A glutamate on a helix of thiamine diphosphokinase, from Staphylococcaceae, is met by both chains of our starting antibody Fv: aromatic rings rest against it and a lysine pairs with its charge. What does the surface around that glutamate want from a binder?

The target: MKINVLLRETNVSLLSLNGDWAGVDKGALILLKSGIIPKYAFGDFDSVTETEFKVLKEQIEVEVVQSEKDYTDTELCLLSLVEAGYTEIDVYGAFGGRIDHELINIQLLQNEALRDVNIHLKDKQNDLSLLKSGKHGIMNEGFTYVSFIPLHEDTFLSLEGFKYDLTNEVVSPGKSLTVSNELKKEICNVTNSKDVLLIHSKDVLLIHSKDER

The starting Fv: VH: DVQLQESGPSLVKPSQTLSLTCSVTGDSITSGPWSWIRKFPGNRLEYMGYVRSDGKTYYNPSLKSRISITRDTSKNQYYLDLNSVTTEDTATYYCANTYRGYWGQGTLVTVSA VL: DIVLTQSPATLSVTPGNSVSLSCRASQSVSVFLHWYQQKSHESPRLLIKFATNLLSGIPSRFSGSGSGTDFTLSINSVETEDFGMYFCQQFSSTFKTFGGGTKLEIK

Co-folded model of the target and the binder:
């Protein structure tokens, strides 16, 4: 089962995405204001008006879970969705803003209860996920670059079909060897001895509308 | 509208395999997770294990060498196999989705010679 | 392995009085705890999700509180239909466990 999660503002058009939604705090409010009734809502909702919160609570299919001080609202959301039966989760609004929140969201992918779930942190430019130890086939789905970020010392990495192939190369955190690679085949192979982050990325072209003819 | 029903033998001899079936109606077993739970004499509940919507299984460590949970999505059924049973495995067995609160009626399985 | 300890094991109460049932976890389960009721010859009935969320159709005399390691199920003005077993169940990890149960019986 698959679900979309909104944490906060994102540069992706929400209405272009199909499927069920869960909202976290401000994300739940953004979904409501966009005309999307989330199936789940998590957090303390202190930024939501009493009227908006009442509308949310009156939807009988909306499950509202209030946050606890021992967990972040994102962690509460992801763990709860796994318990509800979701095994594929796309998370929007995970990037930008406070860097500490962004780093915590990325670290959550290593949580014992979450690492066996297909979770992707996404925006227009990025698709970030955990690649568990093992063998994997990777396809390009509209991104320019692919990066493999080691999470553990002495990670063995093999890349086949990439612009820069590797054969059983030892990589460790703090090195840049495995960033900004490119897929050169339809399906490329990865073997990693320990968990790594997989990041697909692309540049977004910004055009200033200033009077510069 | 979701209903779960256990089926299988009510009497099993020691050292044999206990095999149970859970039939699910009103929901797909691919919506997971789907669990097996047993209640011993004396009202103690034990969570035996579950199968996720993607088919991945998780088992109680105390049963890990003896338990198998499988499913048949075409029949909308999932199964419990418990190997090498003893009289201590006498219990009422439930299939369930504990997150949503869906439970079968339970089936008593007695292990005796 | 997360152990849930329920107390008391048996609680005798006169209908109309209020009771509290305790569930203590061996380590934090945050709010990932359910409360179940099981009457004789019936399947367990889910009362409360996430420690505090009362399910639709469950009488408002039931309430849940707590987080982390200490949880309480409260029943205000117990009715004769409330007698039976009560279980807590944690789901904070991939491996789920139940508490030992509290039997609520007529005094």
């Amino acid at each position: 089962m698959k679900i979309n999660v909104l944490l906060r503002e994102t540069n992706v058009s929400l209405l272009s995405l199909n499927g069920d939604w869960a909202g976290v705090d401000k994300g739940a409010l953004i979904l409501l204001k966009s005309g999307i009734i989330p199936k789940y809502a998590f957090g303390d909702f202190d930024s939501v008006t009493e009227t908006e919160f009442k509308v949310l609570k009156e939807q009988i299919e909306v499950e509202v879970v209030q946050s606890e001080k021992d967990y972040t609202d994102t962690e509460l959301c992801l763990l709860s969705l796994v318990e509800a039966g979701y095994t594929e989760i796309d998370v929007y609004g995970a990037f930008g803003g406070r860097i500490d929140h962004e780093l915590i969201n990325i670290q959550l992918l290593q949580n014992e209860a979450l690492r066996d779930v297909n979770i992707h942190l996404k925006d227009k430019q990025n698709d970030l996920s955990l690649l568990k130890s093992g063998k994997h086939g990777i396809m390009n789905e509209g991104f320019t670059y692919v990066s493999f970020i080691p999470l553990h010392e002495d990670t063995f990495l093999s890349l086949e079909g990439f612009k820069y192939d590797l054969t059983n190369e030892v990589v460790s955190p703090g090195k840049s060897l495995t960033v900004s690679n490119e897929l050169k085949k339809e399906i490329c192979n990865v073997t990693n001895s320990k968990d790594v982050l997989l990041i697909h990325s692309k540049d977004v072209l910004l055009i200033h509308s200033k009077d510069e003819r | 509208d979701v209903q779960l029903q256990e089926s299988g033998p009510s009497l099993v001899k020691p050292s044999q395999t206990l095999s149970l079936t859970c039939s699910v109606t009103g929901d797909s077993i691919t919506s997971g997770p789907w669990s097996w739970i047993r209640k011993f004499p004396g009202n103690r509940l034990e969570y035996m294990g579950y199968v996720r919507s993607d088919g991945k299984t998780y088992y109680n460590p105390s049963l890990k060498s003896r338990i198998s949970i499988t499913r048949d999505t075409s029949k909308n059924q999932y199964y419990l196999d418990l190997n090498s049973v003893t009289t201590e495995d006498t219990a009422t067995y439930y299939c369930a989705n504990t997150y949503r609160g869906y439970w079968g009626q339970g089936t008593l399985v007695t292990v005796s010679a | 392995d997360i152990v849930l300890t329920q107390s008391p094991a048996t609680l005798s109460v006169t209908p109309g009085n209020s009771v509290s049932l305790s569930c203590r976890a061996s380590q934090s389960v945050s709010v990932f705890l359910h409360w179940y009721q099981q009457k004789s010859h019936e399947s367990p009935r889910l009362l409360i999700k996430f420690a505090t969320n009362l399910l639709s159709g469950i009488p408002s005399r039931f309430s849940g509180s707590g987080s982390g390691t200490d949880f309480t199920l409260s029943i205000n003005s117990v009715e004769t239909e409330d007698f039976g077993m009560y279980f807590c169940q944690q789901f904070s990890s991939t491996f789920k466990t139940f508490g030992g149960g509290t039997k609520l019986e007529i005094k």

Every structure and binding effect here is computed, and none has been measured in a laboratory. Numbering runs sequentially along each chain. Binder residues are marked VH or VL, and unmarked residues belong to the target.

VL Phe91, in CDR-L3, rests against that glutamate, Glu83. Does the VL F91N variant bind more tightly than the starting design? No, it is predicted to bind less tightly. No reliable pose emerges, so we can only infer that a small amide is a poor substitute for the broad face of the ring.

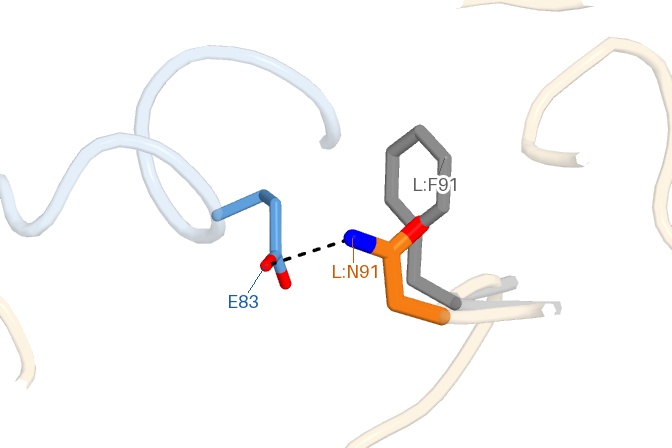
VL F91N beside target Glu83, with the old side chain in gray, the new one in orange and the target in blue. In every panel, a dashed line is a polar contact in that particular model; the text follows the consensus of the predictions, so the two can differ.

VH Arg52, in CDR-H2, hydrogen bonds to the backbone of Asp116. With VH R52W, would the binder hold on more firmly? No, far less firmly, by prediction, and the complex cannot be placed with confidence. A rigid indole probably cannot reproduce the reach and bonding geometry of arginine.

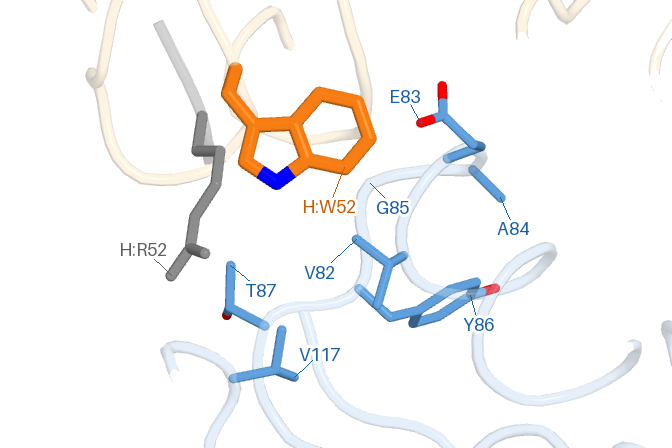
VH R52W with target residues Val82 through Thr87 and Val117.

VH Tyr99, in CDR-H3, hydrogen bonds to Glu63 and lies against Glu83 and Ala84. Could VH Y99E give a tighter hold? No, the computed hold is far looser. There is no dependable structure to inspect, but trading a ring for a negative charge between glutamates would plausibly cost packing and add repulsion.

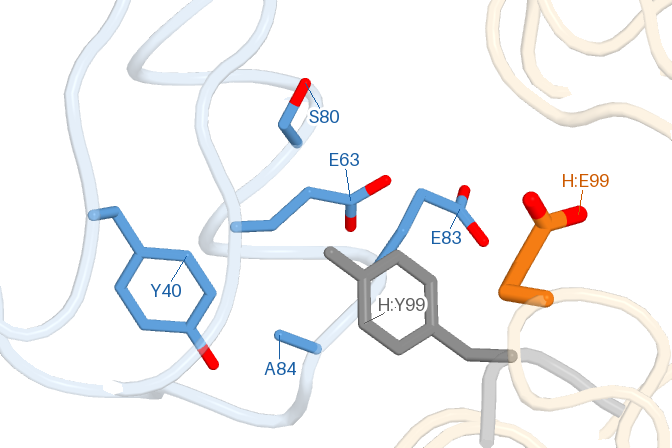
VH Y99E among target Glu63, Ser80, Glu83 and Ala84.

VH Ser53, in CDR-H2, hydrogen bonds to Thr87 and the Gly85 backbone, while VL Thr94, in CDR-L3, touches Ala113. Would leaving VH S53D/VL T94P off the panel mean missing a better binder? No, predicted binding declines. The aspartate keeps a bond to Thr87 and exchanges the Gly85 backbone for that of Met1, and the proline still touches Ala113. The lost Gly85 bond or a stiffened loop could be responsible, but this variant cannot separate them.

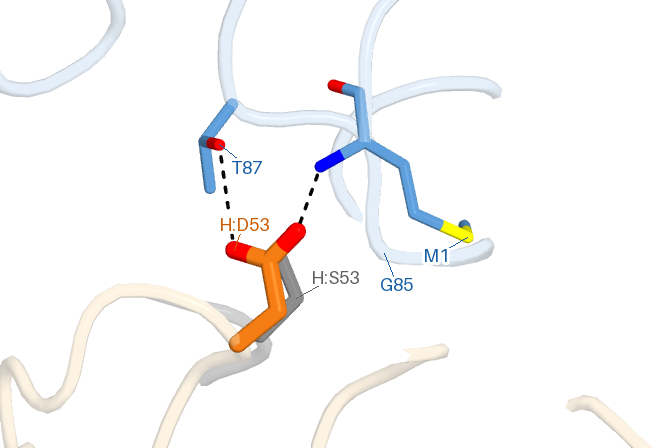
VH S53D near target Met1, Gly85 and Thr87.

VH Lys56, in CDR-H2, forms a salt bridge with Asp116 but also sits near the like charge of Lys132. Does VH K56D bind more tightly? No, far less tightly in the prediction, with no trustworthy pose. The likely lesson is that pairing with Asp116 matters more than avoiding Lys132, since an aspartate would turn that pairing into repulsion.

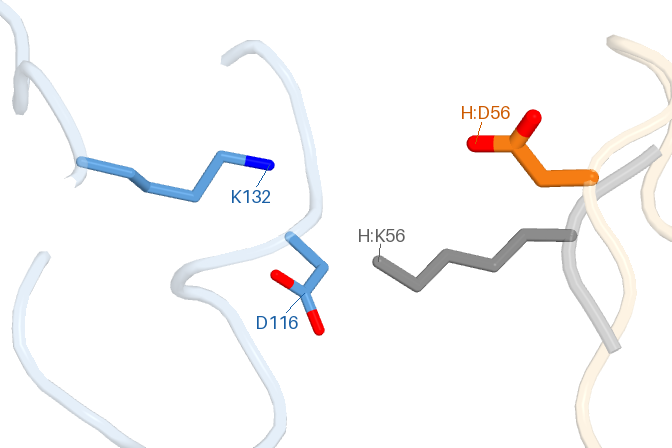
VH K56D with target Asp116 and Lys132.

VL Phe50, in CDR-L2, leans on Val65 and Ser80. Would VL F50Q make the binder hold more firmly? Yes, more firmly, as modelled, and this variant replaces the starting design as the current lead. The glutamine keeps Val65, reaches Leu76 and hydrogen bonds to Ser80. Elsewhere, VL Phe32 gains contact with Glu75, and VL Thr94 bonds to Glu112 through both side chain and backbone. Removing the ring may let VL settle better as a whole, so the Ser80 bond need not be the cause.

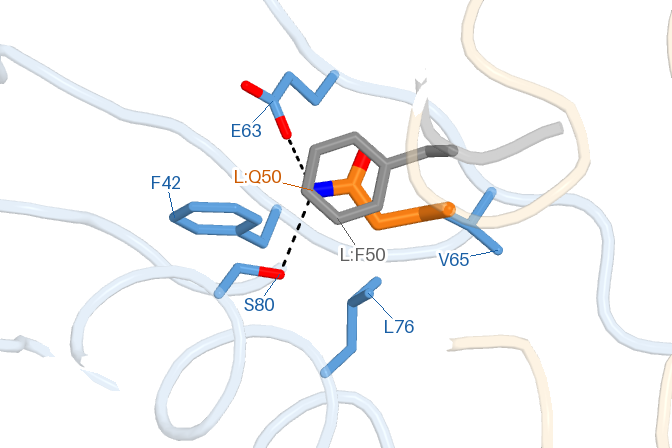
VL F50Q among target Val65, Leu76 and Ser80.

In the current lead, VH Ser53 hydrogen bonds to the Gly85 backbone. Could VH S53T tighten the hold? No, the predicted hold stays similar, and serine remains. Threonine preserves the bond and adds some packing against Gly85, which suggests that its extra methyl group fits but contributes little.

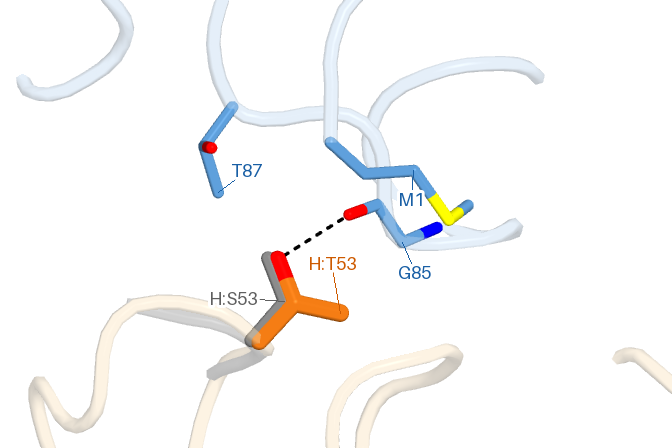
VH S53T near target Met1, Gly85 and Thr87.

VH Ser31, in CDR-H1, only grazes Met1, Ala84 and Gly85, whereas VL Thr94 now bonds to Glu112. If we skipped VH S31N/VL T94L, would we miss a better binder? No, binding is expected to weaken. The asparagine just brushes Met1, which VH Ser53 now contacts, and the leucine rests on Ala113 without bonding to Glu112. Losing those bonds is a plausible cost, although neither edit is tested alone.

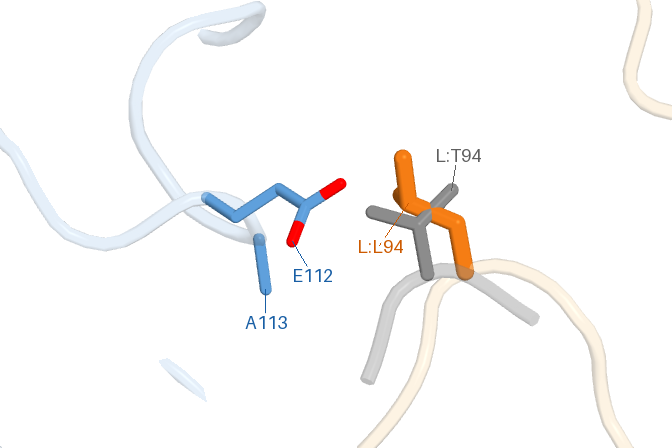
VL T94L beside target Glu112 and Ala113.

VL Phe32, in CDR-L1, lies against Glu75, Leu76 and Leu79 on the target helix. Does VL F32W bind more tightly than the current lead? No, it is predicted to bind far less tightly. Its placement is uncertain, but the larger indole may simply need more room than the helix leaves.

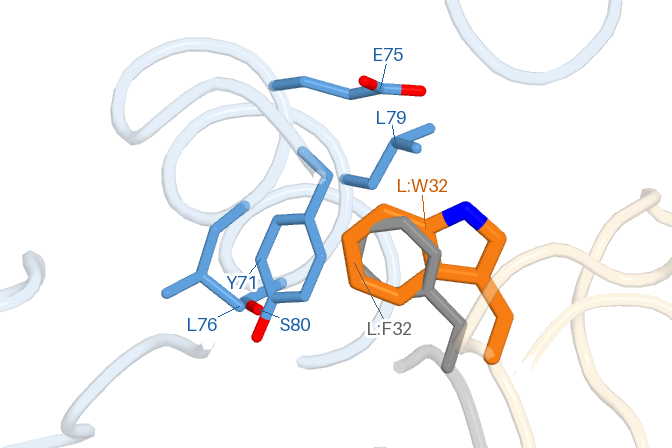
VL F32W with target Tyr71, Glu75, Leu76 and Leu79.

Take the same VL Phe32, against the same helix residues. Had the edit been VL F32L, would the binder hold more firmly? Yes, the computed hold is firmer, and F32L joins VL F50Q in the current lead. Leucine keeps Leu76 and Leu79 and lets go of Glu75, while VH Pro33 shifts its contact from Gly85 to Glu83. A smaller aliphatic side chain seems to suit these target leucines, perhaps letting the Fv seat more comfortably.

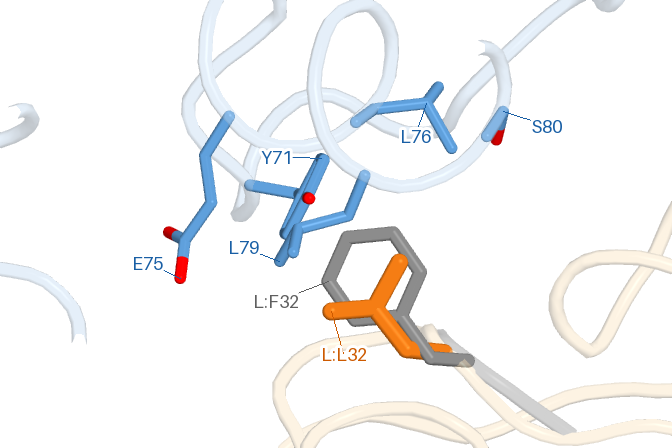
VL F32L with target Tyr71, Glu75, Leu76 and Leu79.

VL Ser30, in CDR-L1, scarcely reaches Glu75, and VL Thr94 bonds to Glu112. Could VL S30L/T94Y give a tighter hold? No, the modelled hold is similar, so neither edit is kept. The leucine contacts Thr72, Glu75 and Leu76, and the tyrosine rests on Glu112 without the hydrogen bonds. VL Asn53 gains a bond to the Val64 backbone and VL Ser67 one to Glu68, but VL Gln50 loses Leu76 and Ser80, and VH Tyr99 loses its packing against Ser80. Gains and losses appear to cancel.

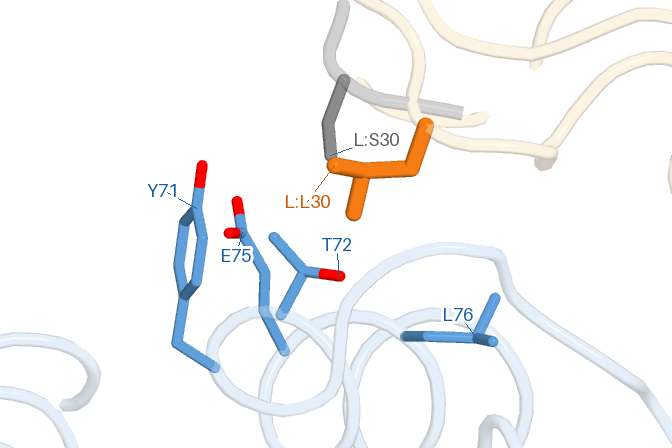
VL S30L near target Tyr71, Thr72, Glu75 and Leu76.

VH Tyr99 bonds to Glu63 and lies against Glu63, Ser80, Glu83 and Ala84, while VL Asn53, in CDR-L2, touches Val65. Would dropping VH Y99F/VL N53D cost us a better binder? No, predicted binding falls sharply, and no credible pose is found. Phenylalanine lacks the hydroxyl that bonds to Glu63, and aspartate brings negative charge toward an acidic surface. Either change, or both, could explain the fall.

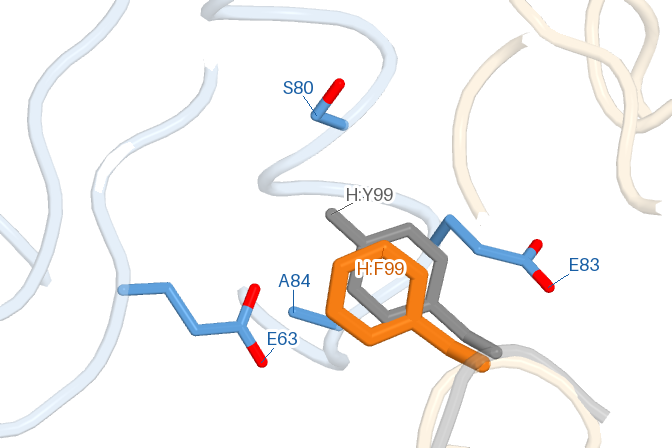
VH Y99F among target Glu63, Ser80, Glu83 and Ala84.

Consider again VH Ser31, at the fringe of Met1, Ala84 and Gly85, and VH Tyr99, lodged between Glu63 and Glu83. Does VH S31H/Y99R bind more tightly? No, far less tightly, by prediction, and the geometry is unresolved. Arginine might seem a natural partner for glutamates, but charge may not replace the fit of a tyrosine. The histidine could also share the blame.

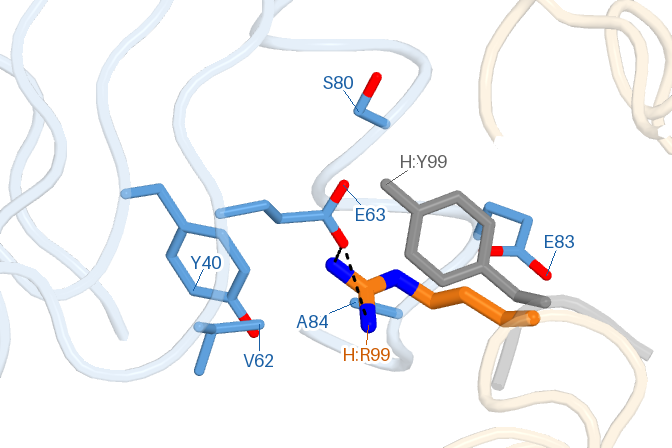
VH Y99R among target Glu63, Ser80, Glu83 and Ala84.

VL Gln50 touches Val65 and Leu76 and bonds to Ser80. With VL Q50A, would the binder hold more firmly? No, it is expected to hold about as firmly, and glutamine stays. Alanine hardly reaches Val65 and Leu76, while VL Asn53 gains packing and a backbone hydrogen bond at Gln66. The Ser80 bond therefore looks replaceable, and the earlier gain at this position may owe more to removing phenylalanine.

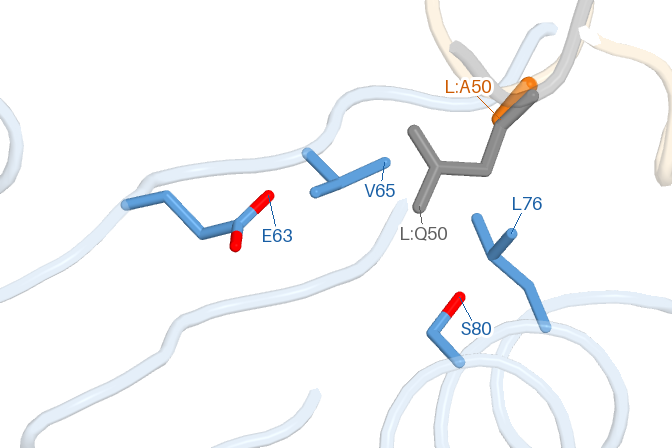
VL Q50A with target Glu63, Val65, Leu76 and Ser80.

VL Ser93, in CDR-L3, hydrogen bonds to Glu112. Could VL S93D strengthen the hold? No, the predicted hold is looser. The aspartate makes only glancing contact with Glu112 and Ala113, and a new contact between VL Ser67 and Tyr71 does not make up the difference. Replacing a hydrogen bond donor with a like charge probably pushes the loop and the glutamate apart.

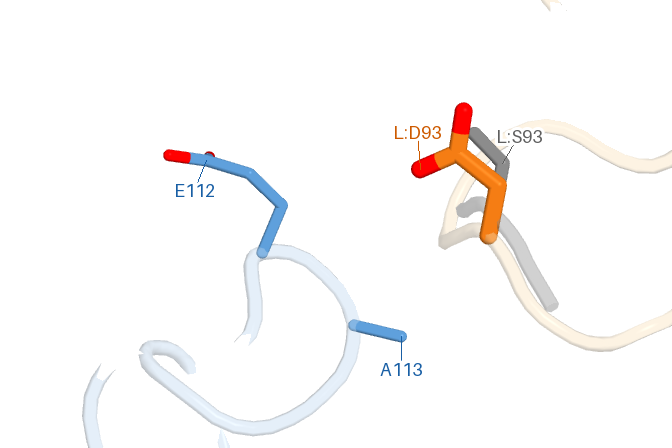
VL S93D beside target Glu112 and Ala113.

VH Pro33, in CDR-H1, rests on Glu83, and VL Leu32 on Leu76 and Leu79. Would passing over VH P33N/VL L32V mean missing a better binder? Yes, it is predicted to bind better, and both edits enter the current lead. The asparagine hydrogen bonds to the backbone of Val82 and Glu83, which proline cannot do, while the valine retains only Leu79. Bonding to backbone near the end of the helix is an appealing explanation, but neither edit can be credited alone.

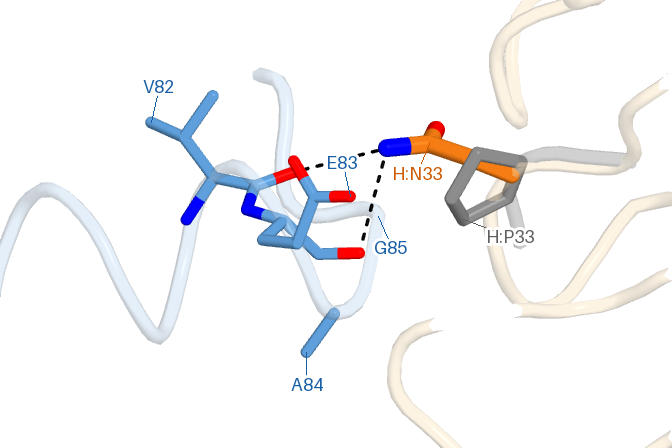
VH P33N with target Val82, Glu83, Ala84 and Gly85.

That variant is the best overall, and its predicted binding is far better than that of the starting design, with a confidently modelled interface. It carries VH P33N and VL F32V/F50Q.

The final Fv: VH: DVQLQESGPSLVKPSQTLSLTCSVTGDSITSGNWSWIRKFPGNRLEYMGYVRSDGKTYYNPSLKSRISITRDTSKNQYYLDLNSVTTEDTATYYCANTYRGYWGQGTLVTVSA VL: DIVLTQSPATLSVTPGNSVSLSCRASQSVSVVLHWYQQKSHESPRLLIKQATNLLSGIPSRFSGSGSGTDFTLSINSVETEDFGMYFCQQFSSTFKTFGGGTKLEIK

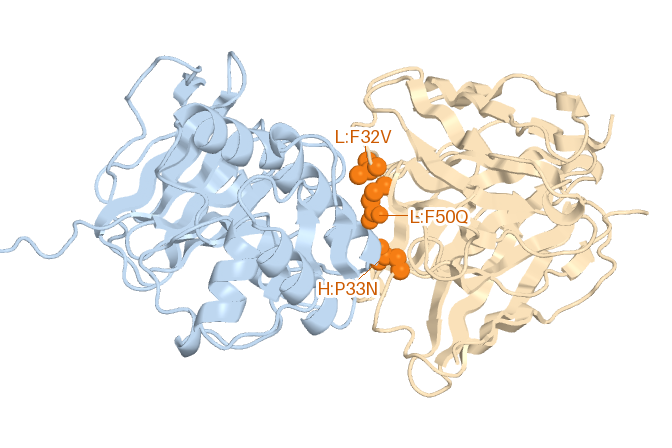
The whole final complex, with the target in pale blue, the binder in pale orange and the side chains that differ from the start as orange spheres.

So what does this target want? Around Glu83, the predictions favor aromatic rings at VL Phe91 and VH Tyr99, the tyrosine also offering its hydroxyl to Glu63. VL Lys96 and the framework residue VL Lys49 form salt bridges with Glu83 and Glu63 respectively, though no variant tests them. At Asp116, the predictions favor keeping VH Arg52 and VH Lys56, alongside the untested VH Tyr58. The best model also uses small neutral donors: VH Asn33 for the helix backbone, serine or threonine at VH position 53 for Gly85, and VL Ser93 and VL Thr94 for Glu112.

Facing Leu76 and Leu79, the predictions favor modest size, with leucine at VL position 32, or valine in company with VH Asn33, and glutamine or alanine at VL position 50. They argue against bulky rings at those positions, against tryptophan in place of VH Arg52, and against new negative charges facing Glu63, Glu83, Glu112 or Asp116.